# Reading the interface between a nanobody and a bacterial UBP-type domain

The target is a UBP-type domain-containing protein from Bacteria, and the sequence below may be one domain of it. The binder is a nanobody of 121 residues, a single antibody domain that meets its target mainly through three loops, CDR1 to CDR3. Every structure and every binding outcome described here was computed by a structure prediction model, not measured in a laboratory.

Target sequence: MTATVDPHLMYVRNVLPRTPQGCEECLVGGSSWPHLRLCPRCGHVGCCDSSPMRHASRHAHAVGDPIVESYEPGENWRWCYVDQAFA

Starting nanobody: QVQLQESGGGLVQPGGSLRLSCAASGRIDSSDVMSWFRQAPGKEREFVATALWSTGSAFYADSVQGRFTVSRDNAKNTVYLQMNSLKPEDTAVYYCAISRDPLHFYYPDYWGQGTQVTVSS

Predicted structure:
């Protein structure tokens, strides 16, 4: 049985988080984050859309990286912003 | 406000199948996800599966991938969990839940009351 795979997963790389301790932009600006996201193409770590600054989704739109994954312990999901679907 | 009611739980032998239903009353938005969680005695509640209300796009916990299928019937405001190849480890109370943000499905906004599934010889 074959499953449909989101084609944007082709952009996923084996990258290390650039700022493992937290949201890259929030660390510079002194803000806090409720949940973290990782860009698996470039390693950007950003805060979720529940935060006022929404750095992860803003990063994705600015650089055109279509896939985000959770950077929370025990979570292993990915999301495609282009297809608005779990990947 | 949304109210959730699970049904379809019961006793089944290992290798058997069950289908759970979760009927929602109130407003369901196109960006909502409807999710299933479960809690076995003495364990923390754990994620099972989620589906985007608008499209049915789904994500599954590793432990149920390939055995469980989530689906929905938009006309009936109902989500289903088809559970196949059931194992004793699947014994738990199963909860339906809704999150208003699809990327926040681990942190639901509304919970159902639960339905018991027991897998035993």
């Amino acid at each position: 049985m074959t499953a449909t795979v989101d084609p944007h997963l082709m952009y996923v790389r084996n990258v290390l988080p650039r700022t493992p301790q937290g949201c890259e932009e929030c660390l510079v600006g002194g803000s806090s984050w409720p949940h973290l996201r990782l860009c698996p193409r470039c390693g950007h770590v950003g805060c979720c859309d529940s935060s006022p600054m929404r750095h992860a989704s803003r990063h994705a739109h600015a650089v055109g990286d279509p896939i985000v994954e959770s950077y929370e312990p025990g979570e292993n999901w990915r999301w495609c912003y282009v297809d608005q679907a779990f990947a | 406000q949304v109210q959730l009611q699970e049904s379809g739980g019961g006793l089944v032998q290992p290798g058997g199948s069950l289908r759970l239903s979760c009927a929602a009353s109130g407003r369901i938005d196109s960006s909502d996800v409807m999710s299933w969680f479960r809690q076995a005695p003495g364990k923390e509640r754990e994620f099972v599966a989620t589906a985007l209300w608008s499209t049915g796009s789904a994500f599954y916990a590793d432990s149920v991938q390939g055995r469980f299928t989530v689906s929905r019937d938009n006309a009936k405001n109902t989500v289903y969990l088809q559970m196949n190849s059931l194992k004793p480890e699947d014994t738990a109370v199963y909860y339906c839940a809704i999150s208003r943000d699809p990327l926040h499905f681990y942190y639901p906004d509304y919970w159902g009351q639960g339905t018991q599934v027991t897998v035993s010889s």

Residues are numbered sequentially along each chain. The site on the target joins strand residues Arg37, Trp79, Gln84, Ala85 and Phe86 to loop residues His35, Cys48, Asp49, Ser50, Glu72, Gly74, Glu75, Asn76 and Trp77. It offers exposed aromatic rings alongside charged groups of both signs.

In the starting model, the nanobody's CDR3 supplies Leu103, Phe105 and Tyr106 against the target's Trp77, while His104 and Tyr107 reach His35. CDR2 covers the Phe86 side through Thr50, Ser57 and Phe59, and Val33 in CDR1 also touches Phe86. Each variant below is compared with the parent, meaning the best design so far.

1. The first variant combined three swaps in the nanobody: Leu52→Tyr, Phe59→Ile and Tyr106→Leu. Leu52 only grazed the target's Trp79 and Gln84, whereas Phe59 packed against Asn76, Trp77 and Phe86, and Tyr106 against Glu75 and Trp77. Predicted binding was greatly reduced, and the parent stayed. The model gave no dependable placement for the new side chains. One plausible reason is the loss of two aromatic rings from a largely aromatic contact, though the swaps cannot be separated.

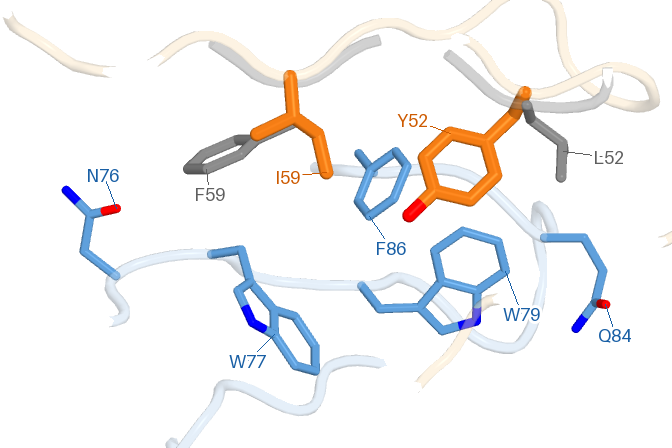
Close-up of Phe59→Ile and Leu52→Tyr laid onto the parent's pose, with old side chains gray, new ones orange and the target's Asn76, Trp77, Trp79, Gln84 and Phe86 blue. Only one of the repeated predictions is pictured each time, with dashes for its possible hydrogen bonds; the discussion ignores those that don't recur across predictions.

2. Next came Ala58→Asn, His104→Glu and Phe105→Met. Ala58 brushed the target's Phe86, His104 hydrogen-bonded to His35 and Ser50, and Phe105 packed on Trp77 and Phe86. This variant ranked better and became the parent, carrying all three swaps forward. Glu104 kept a hydrogen bond to His35, lost the one to Ser50 and formed a salt bridge with Arg37. Met105 held both aromatic contacts, and Asn58 still only brushed Phe86. The new pairing of opposite charges probably helped, but no single swap was isolated.

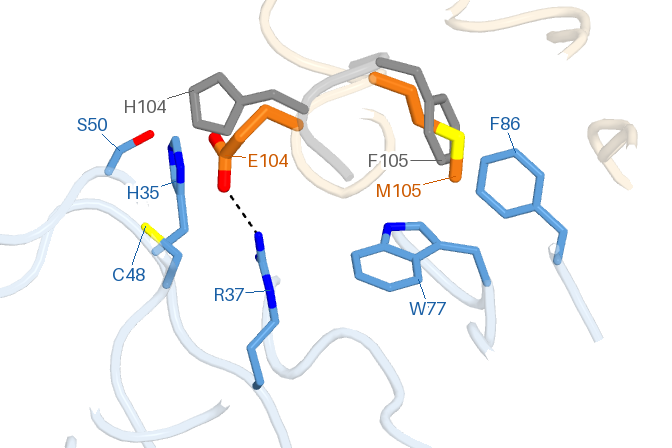
Close-up of His104→Glu and Phe105→Met beside the target's His35, Arg37, Ser50, Trp77 and Phe86.

3. Two CDR3 positions changed here: Leu103→Arg and Tyr107→Val. Leu103 packed on the target's Trp77, Trp79 and Tyr81 while its backbone hydrogen-bonded to Arg37; Tyr107 packed on His35 and Glu75 and hydrogen-bonded to Glu75. The modelled interface deteriorated badly, so the parent was kept. No reliable pose emerged. Arg103 would bring positive charge close to the target's Arg37, and Val107 has no side-chain group to hydrogen-bond with Glu75; either could have contributed.

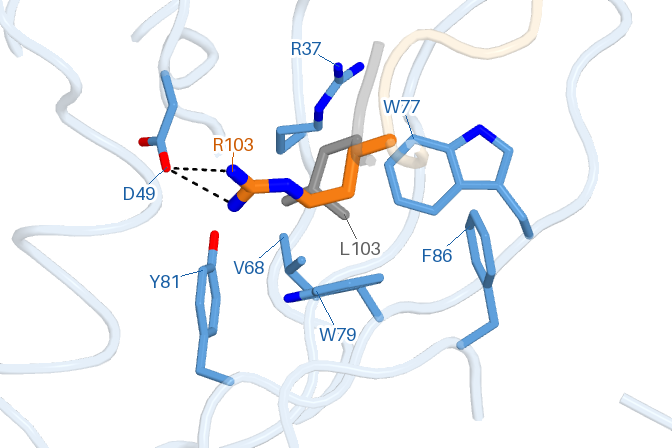
Close-up of Leu103→Arg near the target's Arg37, Asp49, Trp77, Trp79 and Phe86.

4. This variant joined Asp101→Gln, Glu104→Phe and Tyr106→Arg. Asp101 barely met the target's Asp49, Glu104 made the hydrogen bond to His35 and the salt bridge with Arg37, and Tyr106 packed on Glu75 and Trp77. It ranked far worse, leaving the parent in place. The new contacts could not be placed with any assurance. Phe104 cannot form a salt bridge with Arg37, a likely part of the loss, although three swaps came together.

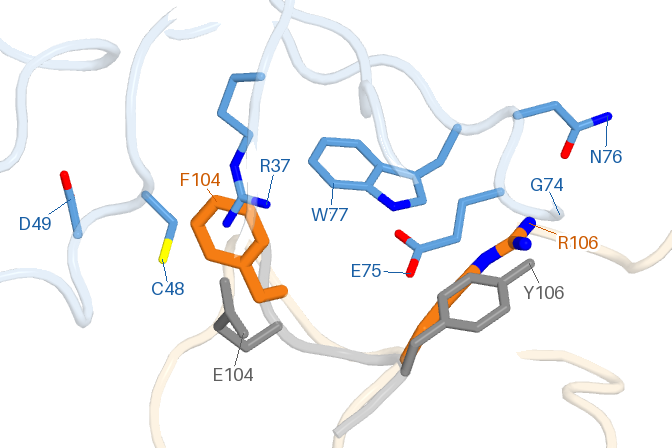
Close-up of Glu104→Phe and Tyr106→Arg laid onto the parent's pose, with the target's Arg37, Asp49, Glu75, Asn76 and Trp77.

5. Ser57→Ala in CDR2 was paired with Tyr107→Phe in CDR3. Ser57 packed on the target's Ala85 and hydrogen-bonded to the backbone of Phe86; Tyr107 packed on His35 and Glu75, with a hydrogen bond to Glu75. Predicted binding fell sharply, and the parent remained. The prediction offered no trustworthy arrangement. Both swaps remove a hydroxyl group while changing little else, so lost hydrogen bonding is a reasonable suspect, at one position or both.

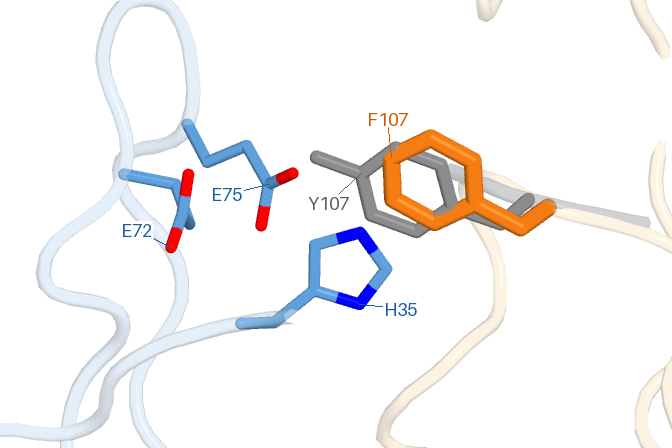
Close-up of Tyr107→Phe beside the target's His35, Glu72 and Glu75.

6. Asn58→Val and Asp101→Lys were tried together. Asn58 just touched the target's Phe86, and Asp101 sat at the edge of the contact near Asp49. Predicted binding improved, and both swaps passed into the new parent. Val58 still just touched Phe86, while Lys101 lay lightly against Ser50. Elsewhere, Leu52 gained contacts with Trp79 and Phe86, and Leu103 gained one with Phe86, but Val33 lost Phe86 and Pro102 lost Trp79. Removing a negative charge from beside Asp49 may have helped; the contacts do not settle which swap mattered.

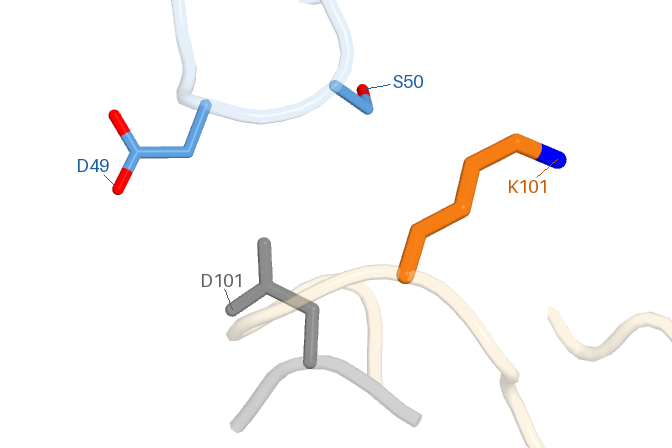
Close-up of Asp101→Lys beside the target's Asp49 and Ser50.

7. A single swap followed in CDR1: Val33→Leu. In this parent, Val33 had no steady contact with the target. The variant ranked better and became the parent. Leu33 packed on the target's Phe86, while Leu52 gave up its contacts with Trp79 and Phe86. Because nothing else changed, the gain belongs to this swap, probably because the larger nonpolar side chain fills more space beside the ring.

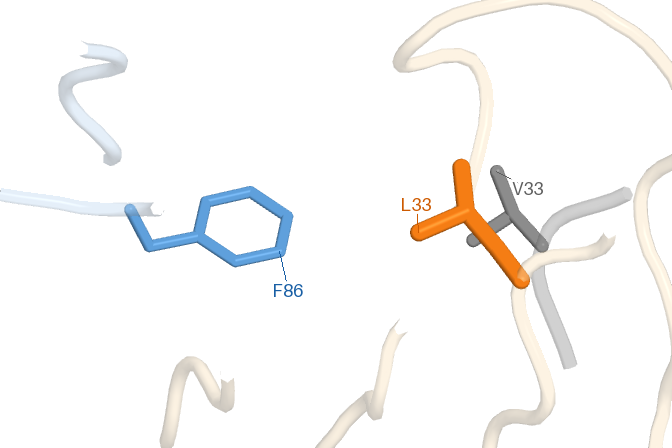
Close-up of Val33→Leu beside the target's Phe86.

8. Leu103→Asp was also tested alone. Leu103 packed on the target's Trp77, Trp79 and Phe86, and its backbone hydrogen-bonded to Arg37. The modelled interface became far worse, and the parent was retained. Asp103 kept the backbone bond and added a salt bridge with Arg37, but it lost Trp79 and Phe86 and sat close to the like-charged Asp49. Asp62 also lost its hydrogen bond to Asn76. The likely lesson is that one new salt bridge did not repay a charge placed where a nonpolar side chain had been.

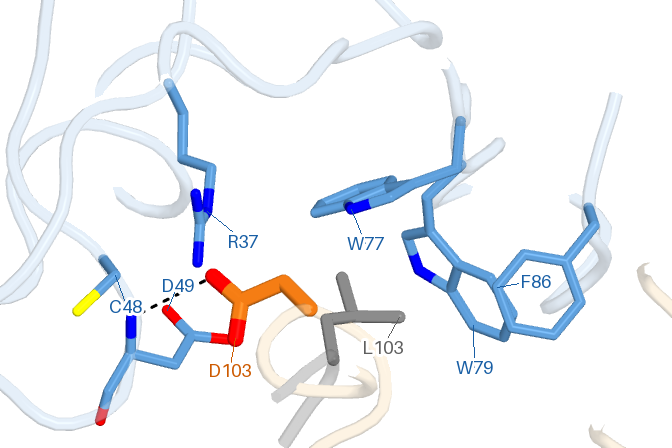
Close-up of Leu103→Asp with the target's Arg37, Asp49, Trp77, Trp79 and Phe86.

9. Three swaps arrived together: Ser57→Val, Val58→Trp and Tyr106→Asn. Ser57 held the hydrogen bond to the backbone of the target's Phe86, Val58 brushed the same residue, and Tyr106 packed on Glu75 and Trp77. The result was a large drop in predicted binding, with no change of parent. The model found no dependable pose. Val57 cannot make the side-chain hydrogen bond and Asn106 lacks an aromatic ring, but the bulky Trp58 may have mattered as well.

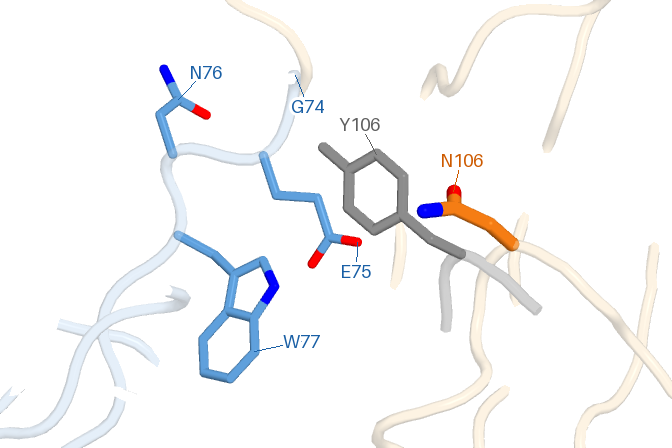
Close-up of Tyr106→Asn laid onto the parent's pose, with the target's Gly74, Glu75, Asn76 and Trp77.

10. Phe59→Met, Leu103→Ile and Tyr106→Ser formed the next set. Phe59 packed on the target's Asn76, Trp77 and Phe86, Leu103 on Trp77, Trp79 and Phe86, and Tyr106 on Glu75 and Trp77. This one ranked far worse, and the parent stood. Its contacts could not be assigned with confidence. The loss of two aromatic side chains is the plainest explanation, though the change at 103 cannot be excluded.

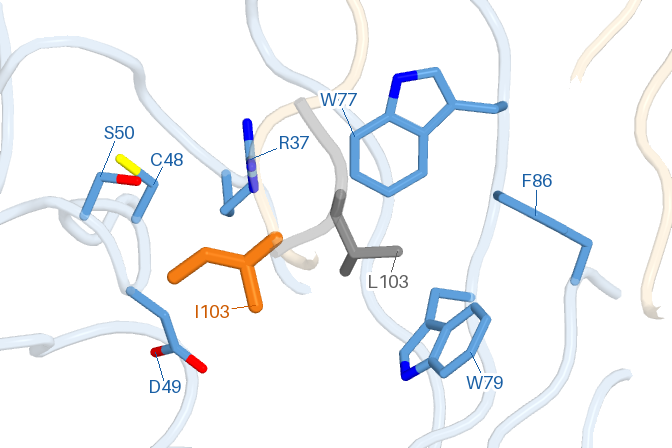
Close-up of Leu103→Ile laid onto the parent's pose, with the target's Arg37, Asp49, Trp77, Trp79 and Phe86.

11. Here Phe59→Val, Leu103→Ala and Glu104→Phe were combined. Phe59 and Leu103 both packed on the target's Trp77 and Phe86, while Glu104 bonded to His35 and paired with Arg37. Predicted binding was again much reduced, so none of these swaps was kept. No clear pose came out. The set shrinks two nonpolar side chains and removes a charge partner for Arg37, and any of these losses might be responsible.

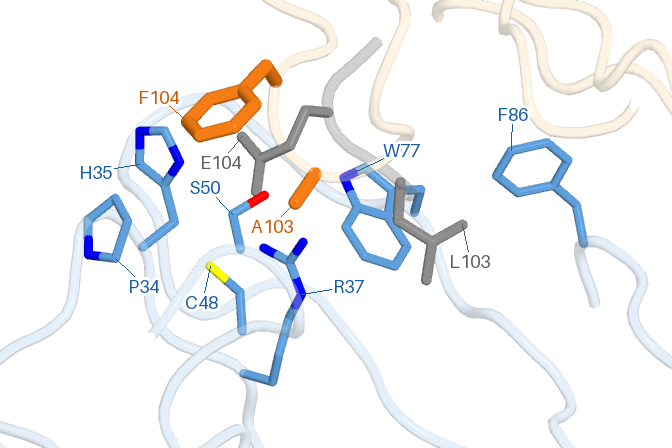
Close-up of Glu104→Phe and Leu103→Ala laid onto the parent's pose, with the target's His35, Arg37, Ser50, Trp77 and Phe86.

12. Val58→Thr was made alone in CDR2, where Val58 barely reached the target's Phe86. Predicted binding was essentially unchanged, and the parent kept its valine. Thr58 made the same faint contact. The two side chains are similar in size, and with so little contact at stake their difference in polarity apparently counted for little.

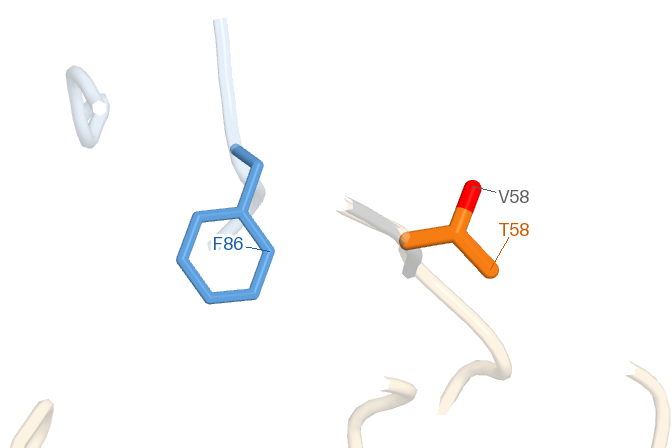
Close-up of Val58→Thr beside the target's Phe86.

13. Leu103→Phe was joined by Tyr106→Asn. Leu103 packed on the target's Trp77, Trp79 and Phe86 and gave a backbone hydrogen bond to Arg37; Tyr106 packed on Glu75 and Trp77. The variant ranked far worse, and the parent held. Phe103 touched the same three aromatic residues, but the backbone bond disappeared. Asn106 hydrogen-bonded to Glu75 without packing on Trp77, and the neighboring Tyr107 lost its own bond to Glu75. Asparagine's lack of a ring may explain part of this.

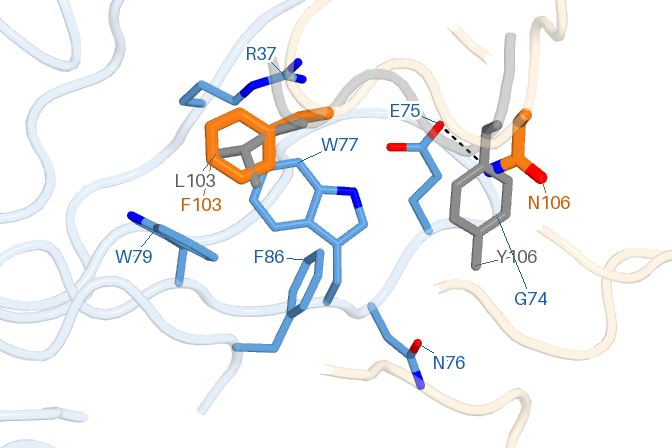
Close-up of Leu103→Phe and Tyr106→Asn with the target's Arg37, Glu75, Trp77, Trp79 and Phe86.

14. This set comprised Lys101→Gly, Pro102→His and Met105→Ile. Lys101 lay lightly against the target's Ser50, Pro102 packed on Asp49, and Met105 on Trp77 and Phe86. The modelled interface deteriorated strongly, and the parent was unchanged. Gly101 had no steady contact, His102 moved to Trp79, and Ile105 kept both aromatic partners. Glu104 gained a bond to Ser50, but Leu103 lost its backbone bond to Arg37. That last loss may matter, though the contacts do not account for so large a drop.

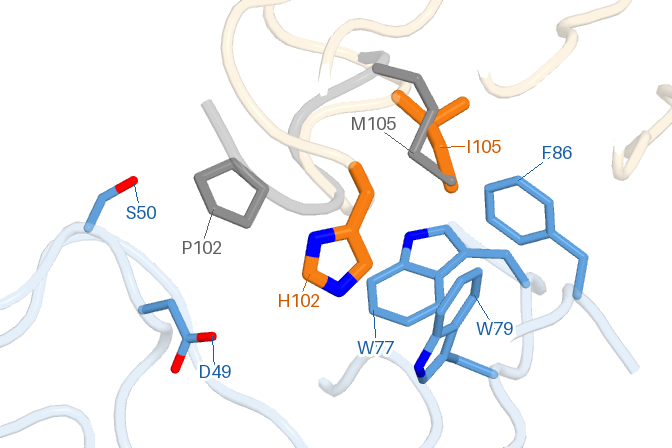
Close-up of Pro102→His and Met105→Ile with the target's Asp49, Ser50, Trp77, Trp79 and Phe86.

15. Leu33→Ile and Met105→Phe came as a pair. Leu33 packed on the target's Phe86, and Met105 on Trp77 and Phe86. Predicted binding was reduced, though less drastically than in many variants, and the parent stayed. Both new side chains kept their predecessors' contacts. Pro102 lost Asp49 and Leu103 lost Phe86, which suggests a slightly looser fit, but the contact changes give no firm reason.

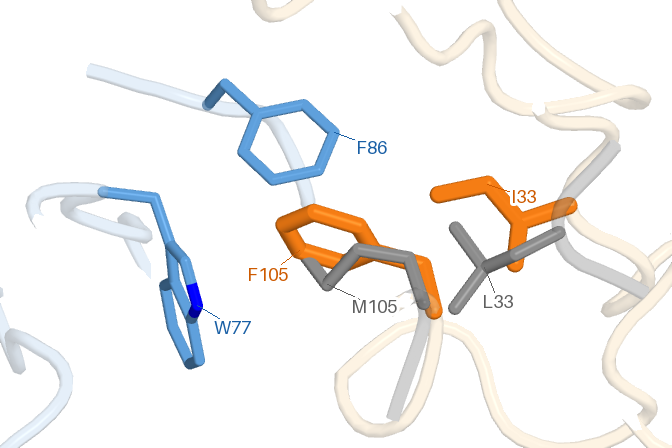
Close-up of Met105→Phe and Leu33→Ile with the target's Trp77 and Phe86.

16. Leu103→Trp was combined with Tyr106→Asp. Leu103 packed on the target's Trp77, Trp79 and Phe86, and Tyr106 on Glu75 and Trp77. The outcome was far worse, and the parent was kept. Trp103 retained the backbone bond to Arg37 and reached Asp49, Trp79 and Tyr81, but lost Trp77 and Phe86. Asp106 formed a salt bridge with Arg37 while sitting near the like-charged Glu75, and Glu104 lost its contacts with His35. Repulsion at Glu75 is one likely cost.

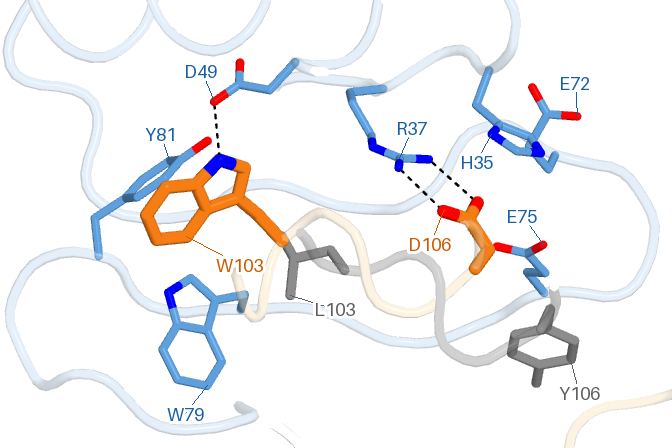
Close-up of Leu103→Trp and Tyr106→Asp with the target's His35, Arg37, Asp49, Glu75 and Trp79.

17. Ser31→Asn, Glu104→Asp and Met105→Phe followed. Ser31 made no steady contact, Glu104 bonded to the target's His35 and paired with Arg37, and Met105 packed on Trp77 and Phe86. This variant ranked worse, and its parent went on unaltered. Asn31 remained out of contact and Phe105 kept its partners. Asp104 held the salt bridge and hydrogen-bonded to both His35 and Ser50, but no longer packed on His35, perhaps because it is shorter. Leu103 also lost its backbone bond to Arg37.

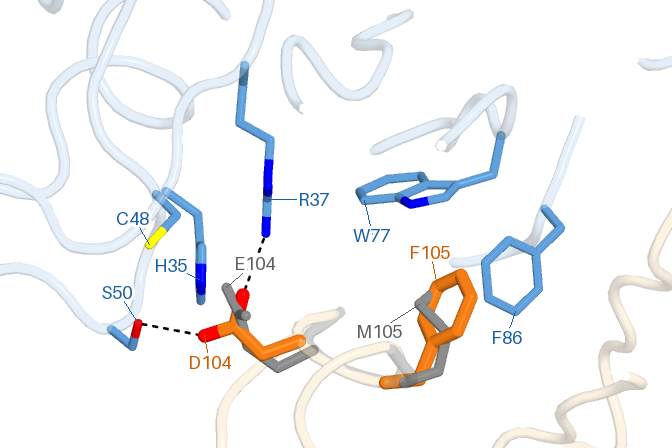
Close-up of Glu104→Asp and Met105→Phe with the target's His35, Arg37, Ser50, Trp77 and Phe86.

18. Lys101→Asn was paired with Leu103→Ile. Lys101 touched the target's Ser50 only lightly, while Leu103 packed on Trp77, Trp79 and Phe86 and made its backbone bond to Arg37. Predicted binding dropped heavily, and the parent remained. Asn101 gained a hydrogen bond to Asp49, and Ile103 kept the backbone bond but lost Phe86. Glu104 lost its bond to His35, and Asp62 its bond to Asn76. The branched isoleucine may fit less well than leucine, but the pair leaves this open.

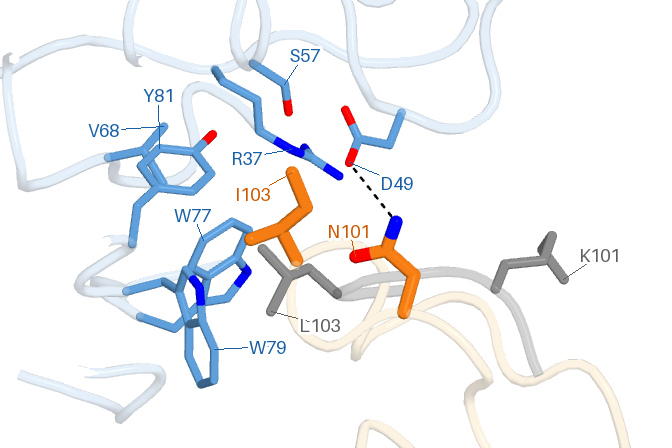
Close-up of Leu103→Ile and Lys101→Asn with the target's Arg37, Asp49, Trp77, Trp79 and Tyr81.

19. Ser57→Asn, Leu103→Tyr and Glu104→Asp were made together. Ser57 bonded to the backbone of the target's Phe86, Leu103 packed on Trp77, Trp79 and Phe86 with a backbone bond to Arg37, and Glu104 bonded to His35 and paired with Arg37. The variant ranked far worse, so the parent was not replaced. Asn57 kept its hydrogen bond. Tyr103 held the aromatic contacts and bonded to Asp49, but the backbone bond to Arg37 was gone. Asp104 kept the salt bridge yet lost His35, consistent with its shorter side chain.

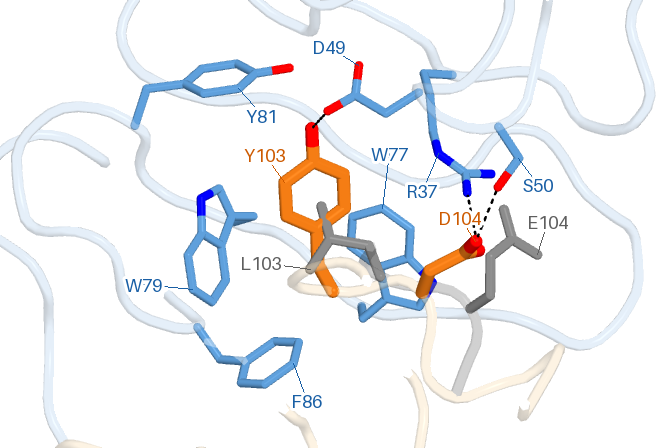
Close-up of Leu103→Tyr and Glu104→Asp with the target's Arg37, Asp49, Ser50, Trp77 and Phe86.

The overall best is therefore the variant from paragraph 7. It differs from the starting nanobody by Val33→Leu, Ala58→Val, Asp101→Lys, His104→Glu and Phe105→Met, and its predicted binding ranked far better than the start's.

Final nanobody: QVQLQESGGGLVQPGGSLRLSCAASGRIDSSDLMSWFRQAPGKEREFVATALWSTGSVFYADSVQGRFTVSRDNAKNTVYLQMNSLKPEDTAVYYCAISRKPLEMYYPDYWGQGTQVTVSS

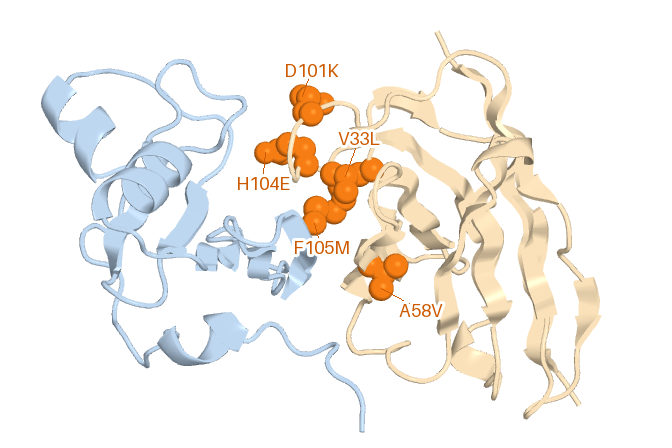
The whole final complex, with the target pale blue, the nanobody pale orange and the side chains that differ from the start shown as orange spheres.

What does this target want from a binder? The predictions favor a nonpolar center with well-matched polar contacts around it. At 103, they favor leucine against the target's Trp77, Trp79 and Phe86. Aspartate failed there on its own, and every other replacement failed in company, including larger aromatic ones. At 33, leucine beat valine in a clean comparison; isoleucine appeared only in a weaker pair.

Aromatic side chains look valuable at 59 and 106, since every variant that removed either one ranked far worse, though always alongside other swaps. At 105, methionine is the favored choice, but its advantage over phenylalanine was never isolated.

At 104, glutamate suits the target's Arg37 and His35. Phenylalanine and the shorter aspartate appeared only in poorer combinations. Serine at 57 and tyrosine at 107 seem worth keeping for their hydrogen bonds to Phe86's backbone and Glu75, again without single-swap proof. Position 58 is more forgiving: valine and threonine were equivalent, while tryptophan was seen only in a failed set. Lysine at 101 belongs to the best design, but its own contribution is unresolved.

The predictions advise against adding negative charge near Asp49 or Glu75, and against judging a swap by one new bond. Several variants gained a hydrogen bond or salt bridge and still ranked far worse when other contacts were lost.